The binder covered a patch of short helices and loops on a tyrosine specific protein phosphatases domain-containing protein from Bacillus. On this surface, tyrosine, valine and proline side chains lay beside exposed loop backbone, with charged and polar residues around them.

Target sequence: MKYKILNDYDIRCYKPIGKHSCLIRVLEPEYKKVGIPYRLKNESDFSSVTELYFHDIRENLPQKERFILFNEDMANNVIELISQNQFDEVVVHCNAGQSRSAGIMLGIAMILKNKRLEEEILLDSYYMPNPIVVNSFRKALDM

Starting binder sequence: MKYEELNPTEKEVVDEYLAKMKEAYDDESLDNEQKLDNIEMIFGDFIDGGAWELLSPEQIVRSGIVLRKKLEEYDKLLN

Predicted structure:
């Protein structure tokens, strides 16, 4: 199974390689009110597209109503998606392709028990997996 | 939401991002696809962190609507 972590620029023209390619989009909650500012050229070439709306907040803050955080319910939805399908490619993107999307892909590595993918993400200093995302997957997977 | 309806705090932040969009649009080293890509990323950066310390959530949405309309104007000019 092939894996890609992309930013918003790189996802726009990305053409999926697999026959059963999954796209998980991590989007700004504000886009529900202001609209997503760009289109995906090859969105229809993905067999599954899932949109998740949450902010890139690394810790709970006193003003938590201001932000929408990743949580166990969202983690359970990703677990169900990945566990119930035979995808040959998984693509995850967020704005910068470094924190939220890396956290989601690390969660997918946990679901699949894929230690090589887990190590690739953790050992690459480009990625700073969002700890709220990672902890939500740990809780949902009873780890 | 129109630019003229923004309060001074919103206008100050929006003006900064409008200037960034104009800089990308005016950059002769970029083709039209690259210009639009950069303008879209400038908008994304406003929403994803750029305005969080300066504007309230409601102000970000109000200002974002204004910036989104400007982005749509650039999209028409570049396509």
């Amino acid at each position: 199974m092939k894996y890609k972590i992309l930013n918003d620029y790189d996802i726009r023209c990305y053409k999926p390689i697999g026959k059963h390619s999954c796209l998980i989009r991590v989007l700004e909650p504000e886009y529900k009110k202001v609209g997503i500012p760009y289109r995906l050229k090859n969105e229809s070439d993905f067999s599954s597209v899932t949109e998740l709306y949450f902010h890139d907040i690394r810790e709970n803050l006193p003003q938590k109503e201001r932000f929408i955080l990743f949580n166990e319910d969202m983690a359970n939805n990703v677990i169900e998606l990945i566990s119930q399908n035979q995808f040959d490619e998984v693509v995850v993107h967020c704005n910068a392709g470094q924190s939220r999307s890396a956290g989601i892909m690390l969660g997918i590595a946990m679901i699949l028990k894929n230690k090589r993918l887990e190590e690739e993400i953790l050992l690459d200093s480009y990625y700073m997996p969002n700890p709220i995302v990672v902890n939500s997957f740990r809780k949902a997977l009873d780890m | 939401m129109k630019y003229e309806e923004l309060n001074p705090t919103e206008k100050e932040v929006v003006d900064e991002y409008l200037a960034k969009m104009k800089e990308a649009y005016d950059d002769e080293s970029l083709d039209n696809e690259q210009k639009l890509d950069n303008i879209e990323m400038i908008f994304g950066d406003f929403i994803d962190g750029g305005a969080w310390e300066l504007l309230s959530p409601e102000q970000i949405v109000r200002s974002g609507i204004v910036l989104r309309k400007k982005l749509e104007e650039y999209d028409k000019l570049l396509n």

The 79-residue minibinder met this patch mainly through its second and third helices. Helix 2 reached from target Tyr9 and Arg12, across Tyr31, Val34 and Pro37, to Asn95 and Phe67. Helix 3 lay against target Arg66 and the stretch from Lys33 to Ile36. All structures and effects here were computed by a predictive model, and real binding may differ.

## Trial 1: D45K

Binder Asp45, on helix 2, formed a hydrogen bond with target Asn95. Replacing it with lysine decreased predicted affinity, and the starting design remained the running best. Lys45 found no steady partner, and several contacts elsewhere lapsed. A positive charge may be poorly suited to this region, which also holds target Arg100.

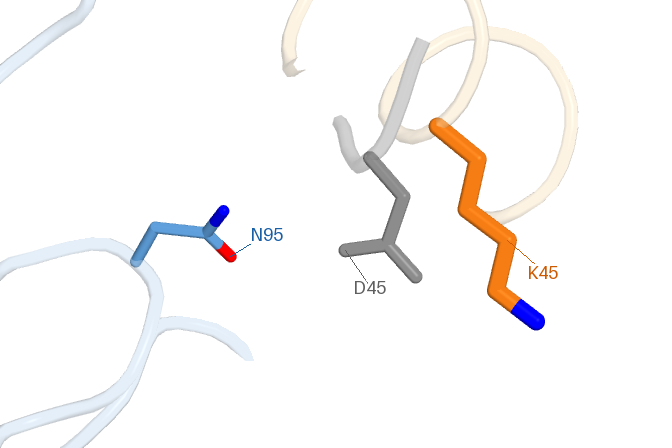
D45K beside target Asn95, with the old side chain in gray, the new one in orange and target residues in blue. These views use one predicted model apiece and draw its polar contacts as dashes; a bond that most other predictions lack is treated as absent in the text.

## Trial 2: R68M and L71P

On binder helix 3, Arg68 hydrogen-bonded to the backbone of target Val34, Gly35 and Ile36, while Leu71 grazed target Pro37. The double mutation was computed to be strongly unfavorable and was dropped. The binder could no longer be placed reliably. Methionine cannot donate arginine's hydrogen bonds, and proline tends to break helices, so either change could have been responsible.

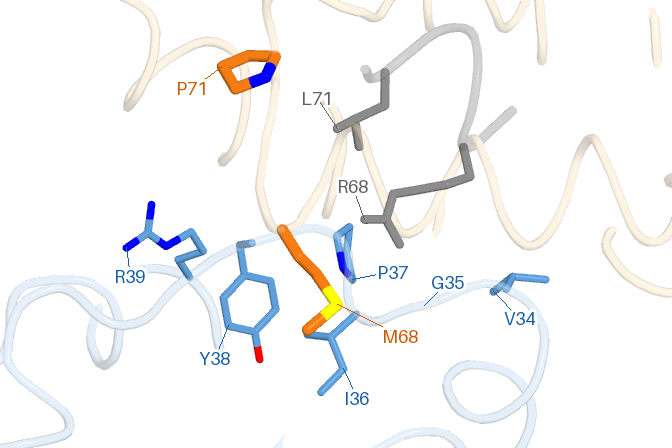
R68M and L71P laid onto the earlier design's pose, with target Val34 through Arg39.

## Trial 3: I65N

Binder Ile65, on helix 3, made only marginal contact with target Val34. The asparagine variant was inferior by the score and was not kept. Asn65 brushed target Lys33 and Val34, and helix 2 gained salt bridges to target Arg39 and Lys41 while losing the one to Arg100. A short polar side chain with low helix propensity may have supported this edge less well.

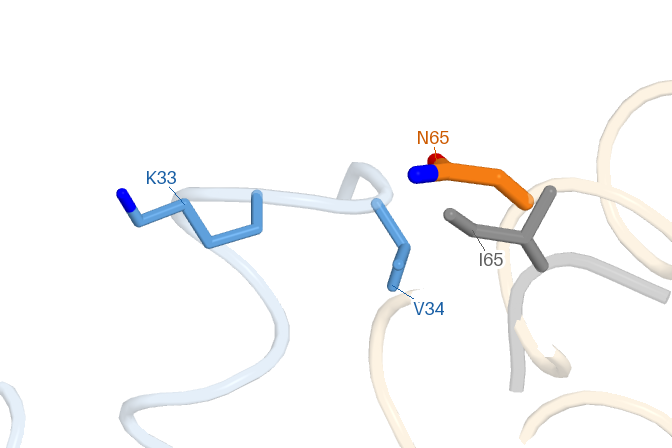
I65N with target Lys33 and Val34.

## Trial 4: F43I

The ring of binder Phe43, on helix 2, rested against target Tyr31, Val34 and Pro37. With isoleucine, predicted affinity was essentially unchanged, so the starting design stayed. Ile43 retained only target Pro37, while binder Val61 gained contact with target Glu30. An aromatic ring therefore seemed dispensable here, despite its broad contact.

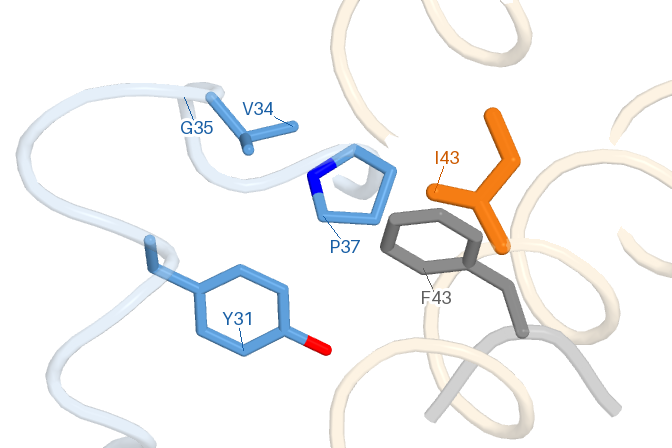
F43I with target Tyr31, Val34, Gly35 and Pro37.

## Trial 5: G64A

Binder Gly64, on helix 3, lay just within reach of target Val34. Adding alanine's methyl group was expected to hurt greatly, and glycine was retained. No dependable binding arrangement emerged for the variant. The helix probably passes too close to the target to admit a side chain, so a residue with little contact can still matter for the space it leaves.

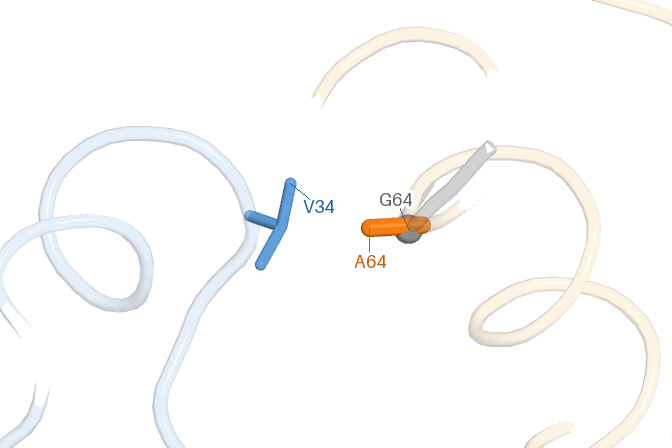
G64A beside target Val34.

## Trial 6: F43L and I65K

Binder Phe43 covered target Tyr31, Val34 and Pro37, and binder Ile65 skimmed that same valine. Changing them to leucine and lysine increased predicted affinity, and this variant became the running best.

Leu43 sat on target Pro37 and Lys65 lay against target Lys33, presumably through its hydrocarbon stem. Binder Ile47 gained contact with target Val34, and binder Val61 with target Glu30, although binder Asp45 lost its hydrogen bond. The helices may have settled more snugly, but neither mutation was tested alone, so the credit belongs to the pair.

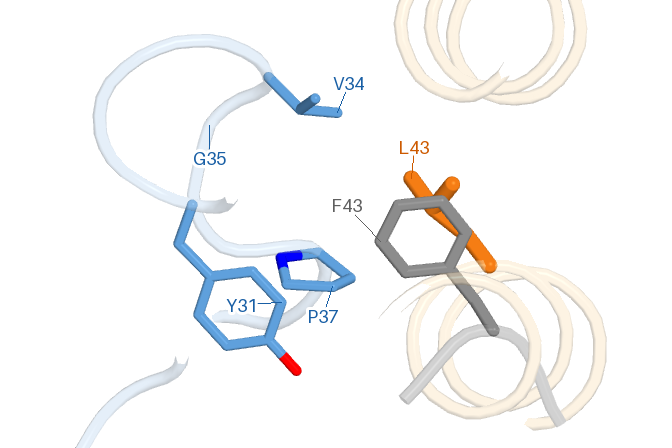
F43L with target Tyr31, Val34, Gly35 and Pro37.

## Trial 7: E40Y and D75Y

Binder Glu40, on helix 2, formed a salt bridge with target Arg12 and touched Pro37 and Tyr38. Binder Asp75, on helix 3, only just reached target Arg39. Tyrosines at both positions sharply decreased predicted affinity and were discarded. Tyr40 kept only target Pro37, and Tyr75 had no lasting contact. Removing acids near target arginines is a plausible cause, though the two effects could not be separated.

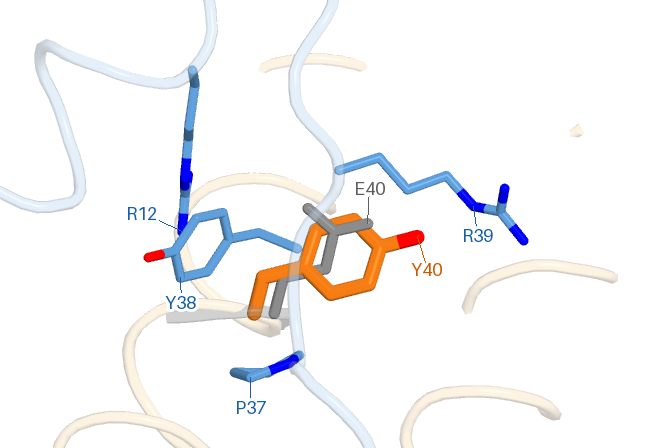
E40Y with target Arg12, Pro37, Tyr38 and Arg39.

## Trial 8: E12K

Binder Glu12 sat on helix 1 without a consistent target contact. Reversing its charge was computed to be neutral, and the running best stood. Lys12 made no steady contact either, probably because it was too far from the interface for its charge to matter.

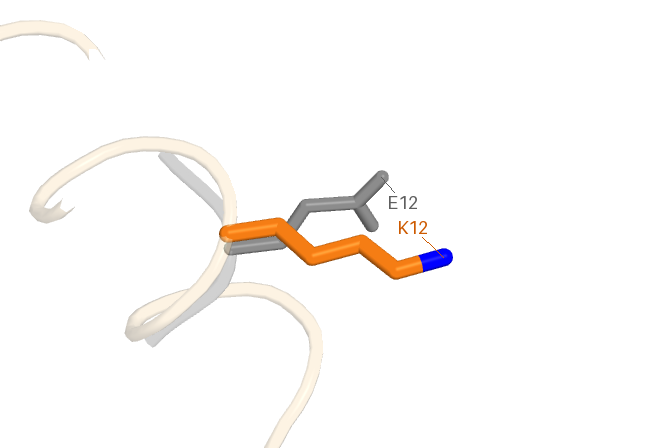
E12K, with no target residue close enough to be drawn.

## Trial 9: M41E and G44Y

On binder helix 2, Met41 leaned on target Arg12, and Gly44 lightly touched target Tyr31 and Pro37. The variant with glutamate and tyrosine was far inferior by the score and was set aside. Glu41 found no stable partner. Tyr44 pressed against target Tyr31 and Tyr38, while binder Ile47 and Asp48 lost their packing against target Glu28. The large ring may have wedged the helix out of position, although losing methionine could also have contributed.

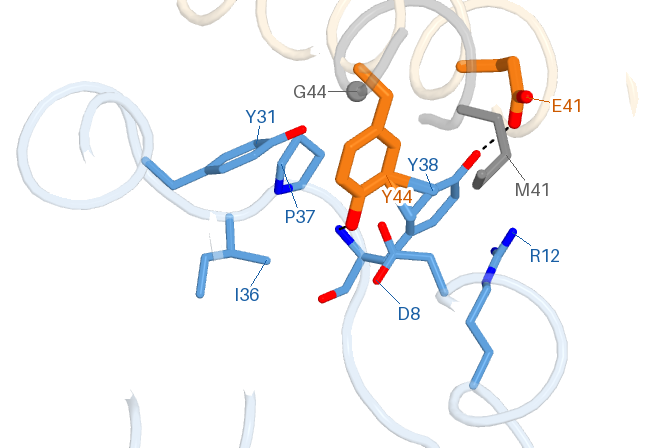
G44Y and M41E with target Asp8, Arg12, Tyr31, Ile36, Pro37 and Tyr38.

## Trial 10: R68K

In the running best, binder Arg68 donated a hydrogen bond to the backbone of target Ile36. Lysine in its place was computed to be highly unfavorable, so arginine stayed. Lys68 bonded to the backbone of target Gly35 instead, and binder Glu40 and Leu43 came off target Pro37. Since the charge was preserved, arginine's reach and flat guanidinium group were probably what held the binder in position.

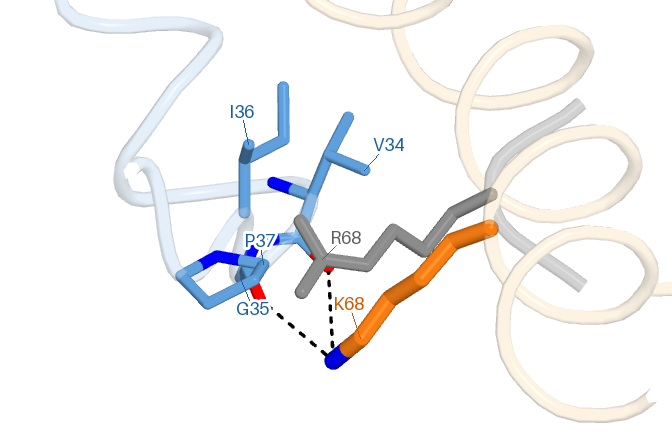
R68K with target Val34, Gly35, Ile36 and Pro37.

## Trial 11: I47M

Binder Ile47, on helix 2, nestled among target Glu28, Glu30, Tyr31 and Val34. Methionine was expected neither to help nor to hurt, and was not adopted. Met47 kept these partners except Glu28, suggesting that the site accepts hydrophobic side chains of similar size and different shape.

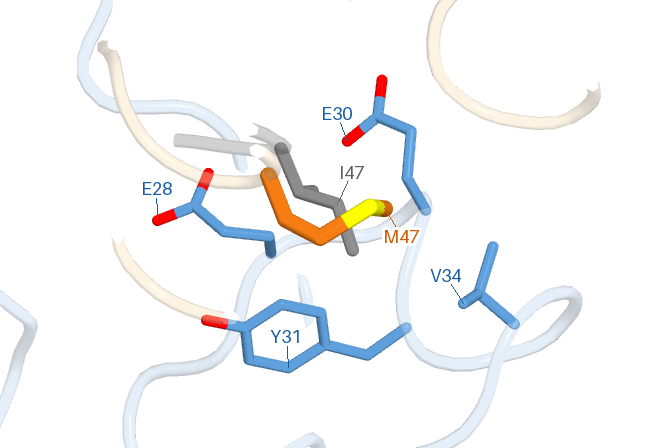
I47M with target Glu28, Glu30, Tyr31 and Val34.

## Trial 12: G64F

Binder Gly64 still made only glancing contact with target Val34. Predicted affinity decreased steeply with phenylalanine, leaving the running best as it was. As with alanine, the binder's placement became uncertain. The similar results for a small and a large side chain suggested that there was no pocket to fill.

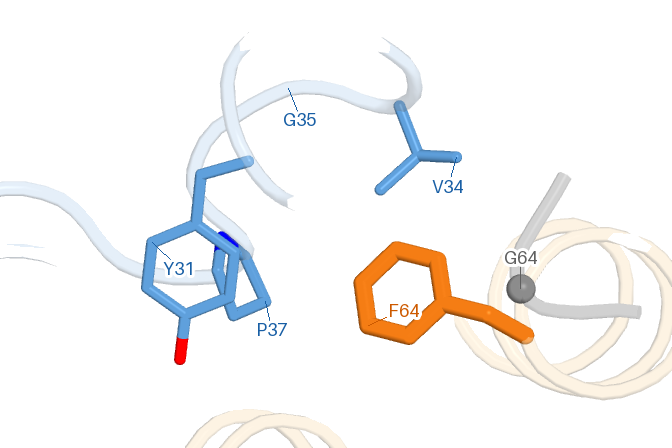
G64F with target Tyr31, Val34, Gly35 and Pro37.

## Trial 13: D37Q

Binder Asp37, on helix 2, formed a salt bridge with target Arg12. The glutamine variant was about level by the score and was not carried forward. Gln37 still lay against that arginine and made a hydrogen bond with it involving the backbone. This may have offset the lost bridge, especially as binder Glu40 still supplied a negative charge.

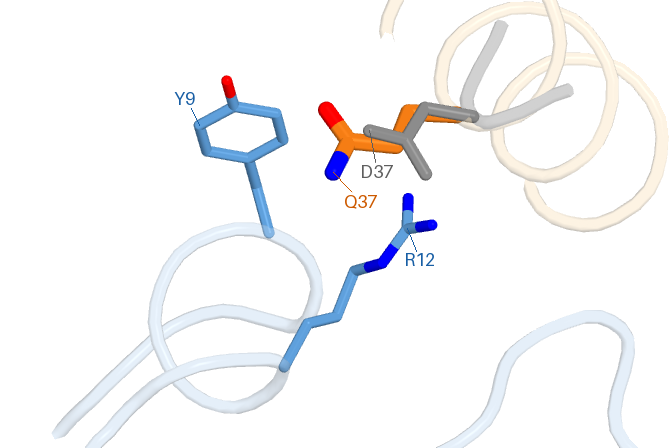
D37Q with target Tyr9 and Arg12.

## Trial 14: D48S

Binder Asp48, on helix 2, hydrogen-bonded to target Asn95 and lay against target Glu28. Serine was computed to be favorable and joined F43L and I65K in the running best. Ser48 kept both partners, including the hydrogen bond. The likely benefit was relief of repulsion between neighboring carboxylates, with the neutral hydroxyl preserving the polar contact.

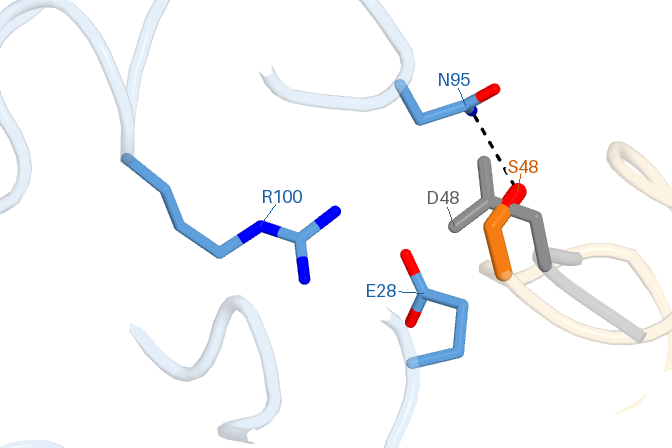
D48S with target Glu28, Asn95 and Arg100.

## Trial 15: R68K

With Ser48 now in the binder, its Arg68 bonded to the backbone of target Gly35 and Ile36. Lysine was again expected to hurt severely and was rejected. Lys68 kept the bond to target Gly35, but binder Glu40 and Leu43 once more lost target Pro37. The repetition supported the idea that this helix 3 arginine also helps position helix 2.

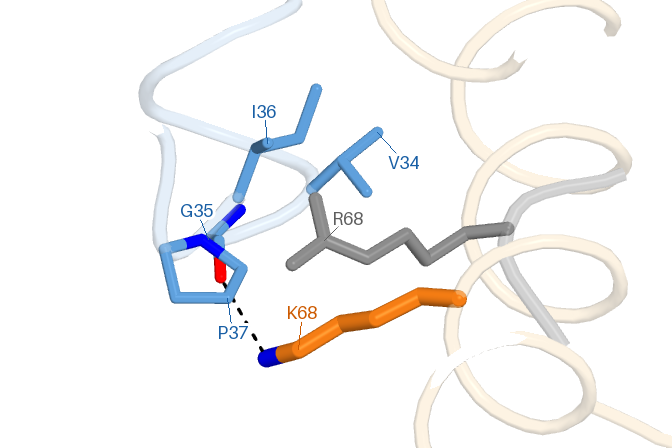
R68K beside target Val34, Gly35, Ile36 and Pro37.

## Trial 16: L54G

Binder Leu54, in the loop between helices 2 and 3, had no persistent contact with the target. The glycine variant was superior by the score and became the running best.

Gly54 itself scarcely reached target Gln63. However, binder Ala51 now rested on target Leu61 and Phe67, and binder Asp45 regained its hydrogen bond to target Asn95. Some contacts lapsed, including that of binder Lys65 with target Lys33. Glycine's backbone freedom may have let the end of helix 2 fit better.

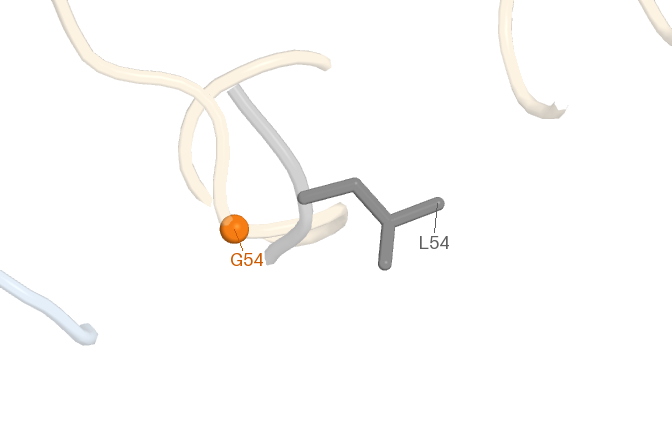
L54G, with no target residue near enough to be drawn.

## Trial 17: M41F and R68K

Binder Met41 now lay against target Asp8, Tyr9 and Tyr38, and binder Arg68 bonded to the backbone of target Val34 and Gly35. Together, phenylalanine and lysine greatly decreased predicted affinity, and neither was kept. Phe41 lost target Tyr38, while Lys68 held only target Val34. Given its earlier results, R68K could explain the drop, leaving the effect of M41F unknown.

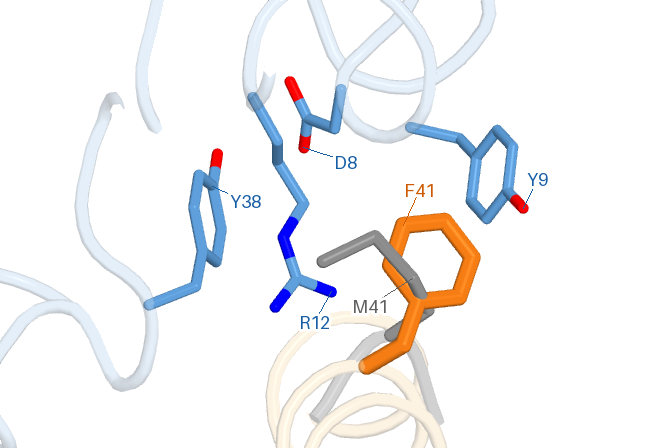
M41F with target Asp8, Tyr9, Arg12 and Tyr38.

## The resulting design and the target's preferences

The overall best design came from trial 16 and carried F43L, D48S, L54G and I65K. It was far superior to the start by the score, and its interface was predicted with confidence.

Final binder sequence: MKYEELNPTEKEVVDEYLAKMKEAYDDESLDNEQKLDNIEMILGDFISGGAWEGLSPEQIVRSGKVLRKKLEEYDKLLN

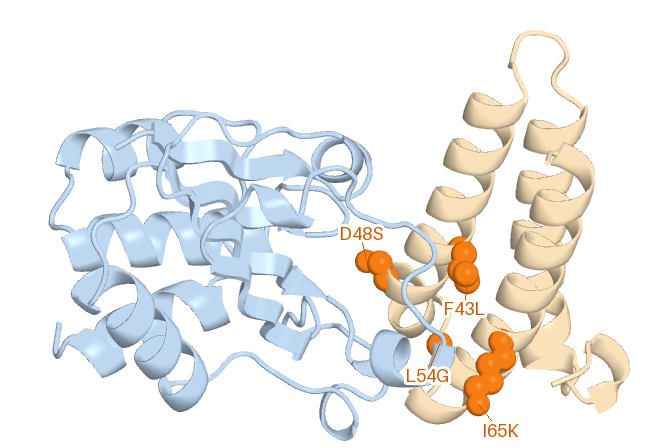
The whole final complex, with the target in pale blue, the binder in pale orange and side chains that differ from the start as orange spheres.

The predictions favored a close fit around target Tyr31, Val34 and Pro37, carried by binder Leu43, Ile47, Val61 and Leu71. Medium-sized hydrophobic side chains sufficed at binder positions 43 and 47. The clearest requirements were on helix 3: glycine at 64, apparently for clearance, and arginine at 68 to bond with the target backbone. Even lysine was a poor substitute for that arginine.

Around this center, the predictions favored an acid facing target Arg12, supplied by binder Glu40, while binder position 37 also accepted glutamine. Binder position 48 did better with a small, neutral hydrogen-bonding residue between target Glu28 and Asn95. Glycine was preferred at binder loop position 54, and lysine at 65 was favored in combination with Leu43.

In the binder, the predictions argued against lysine at 45, asparagine at 65, adding a side chain at 64 and replacing Arg68. Tyrosine at 40, 44 or 75, glutamate at 41 and proline at 71 also warrant caution, although each was seen only within an unfavorable pair.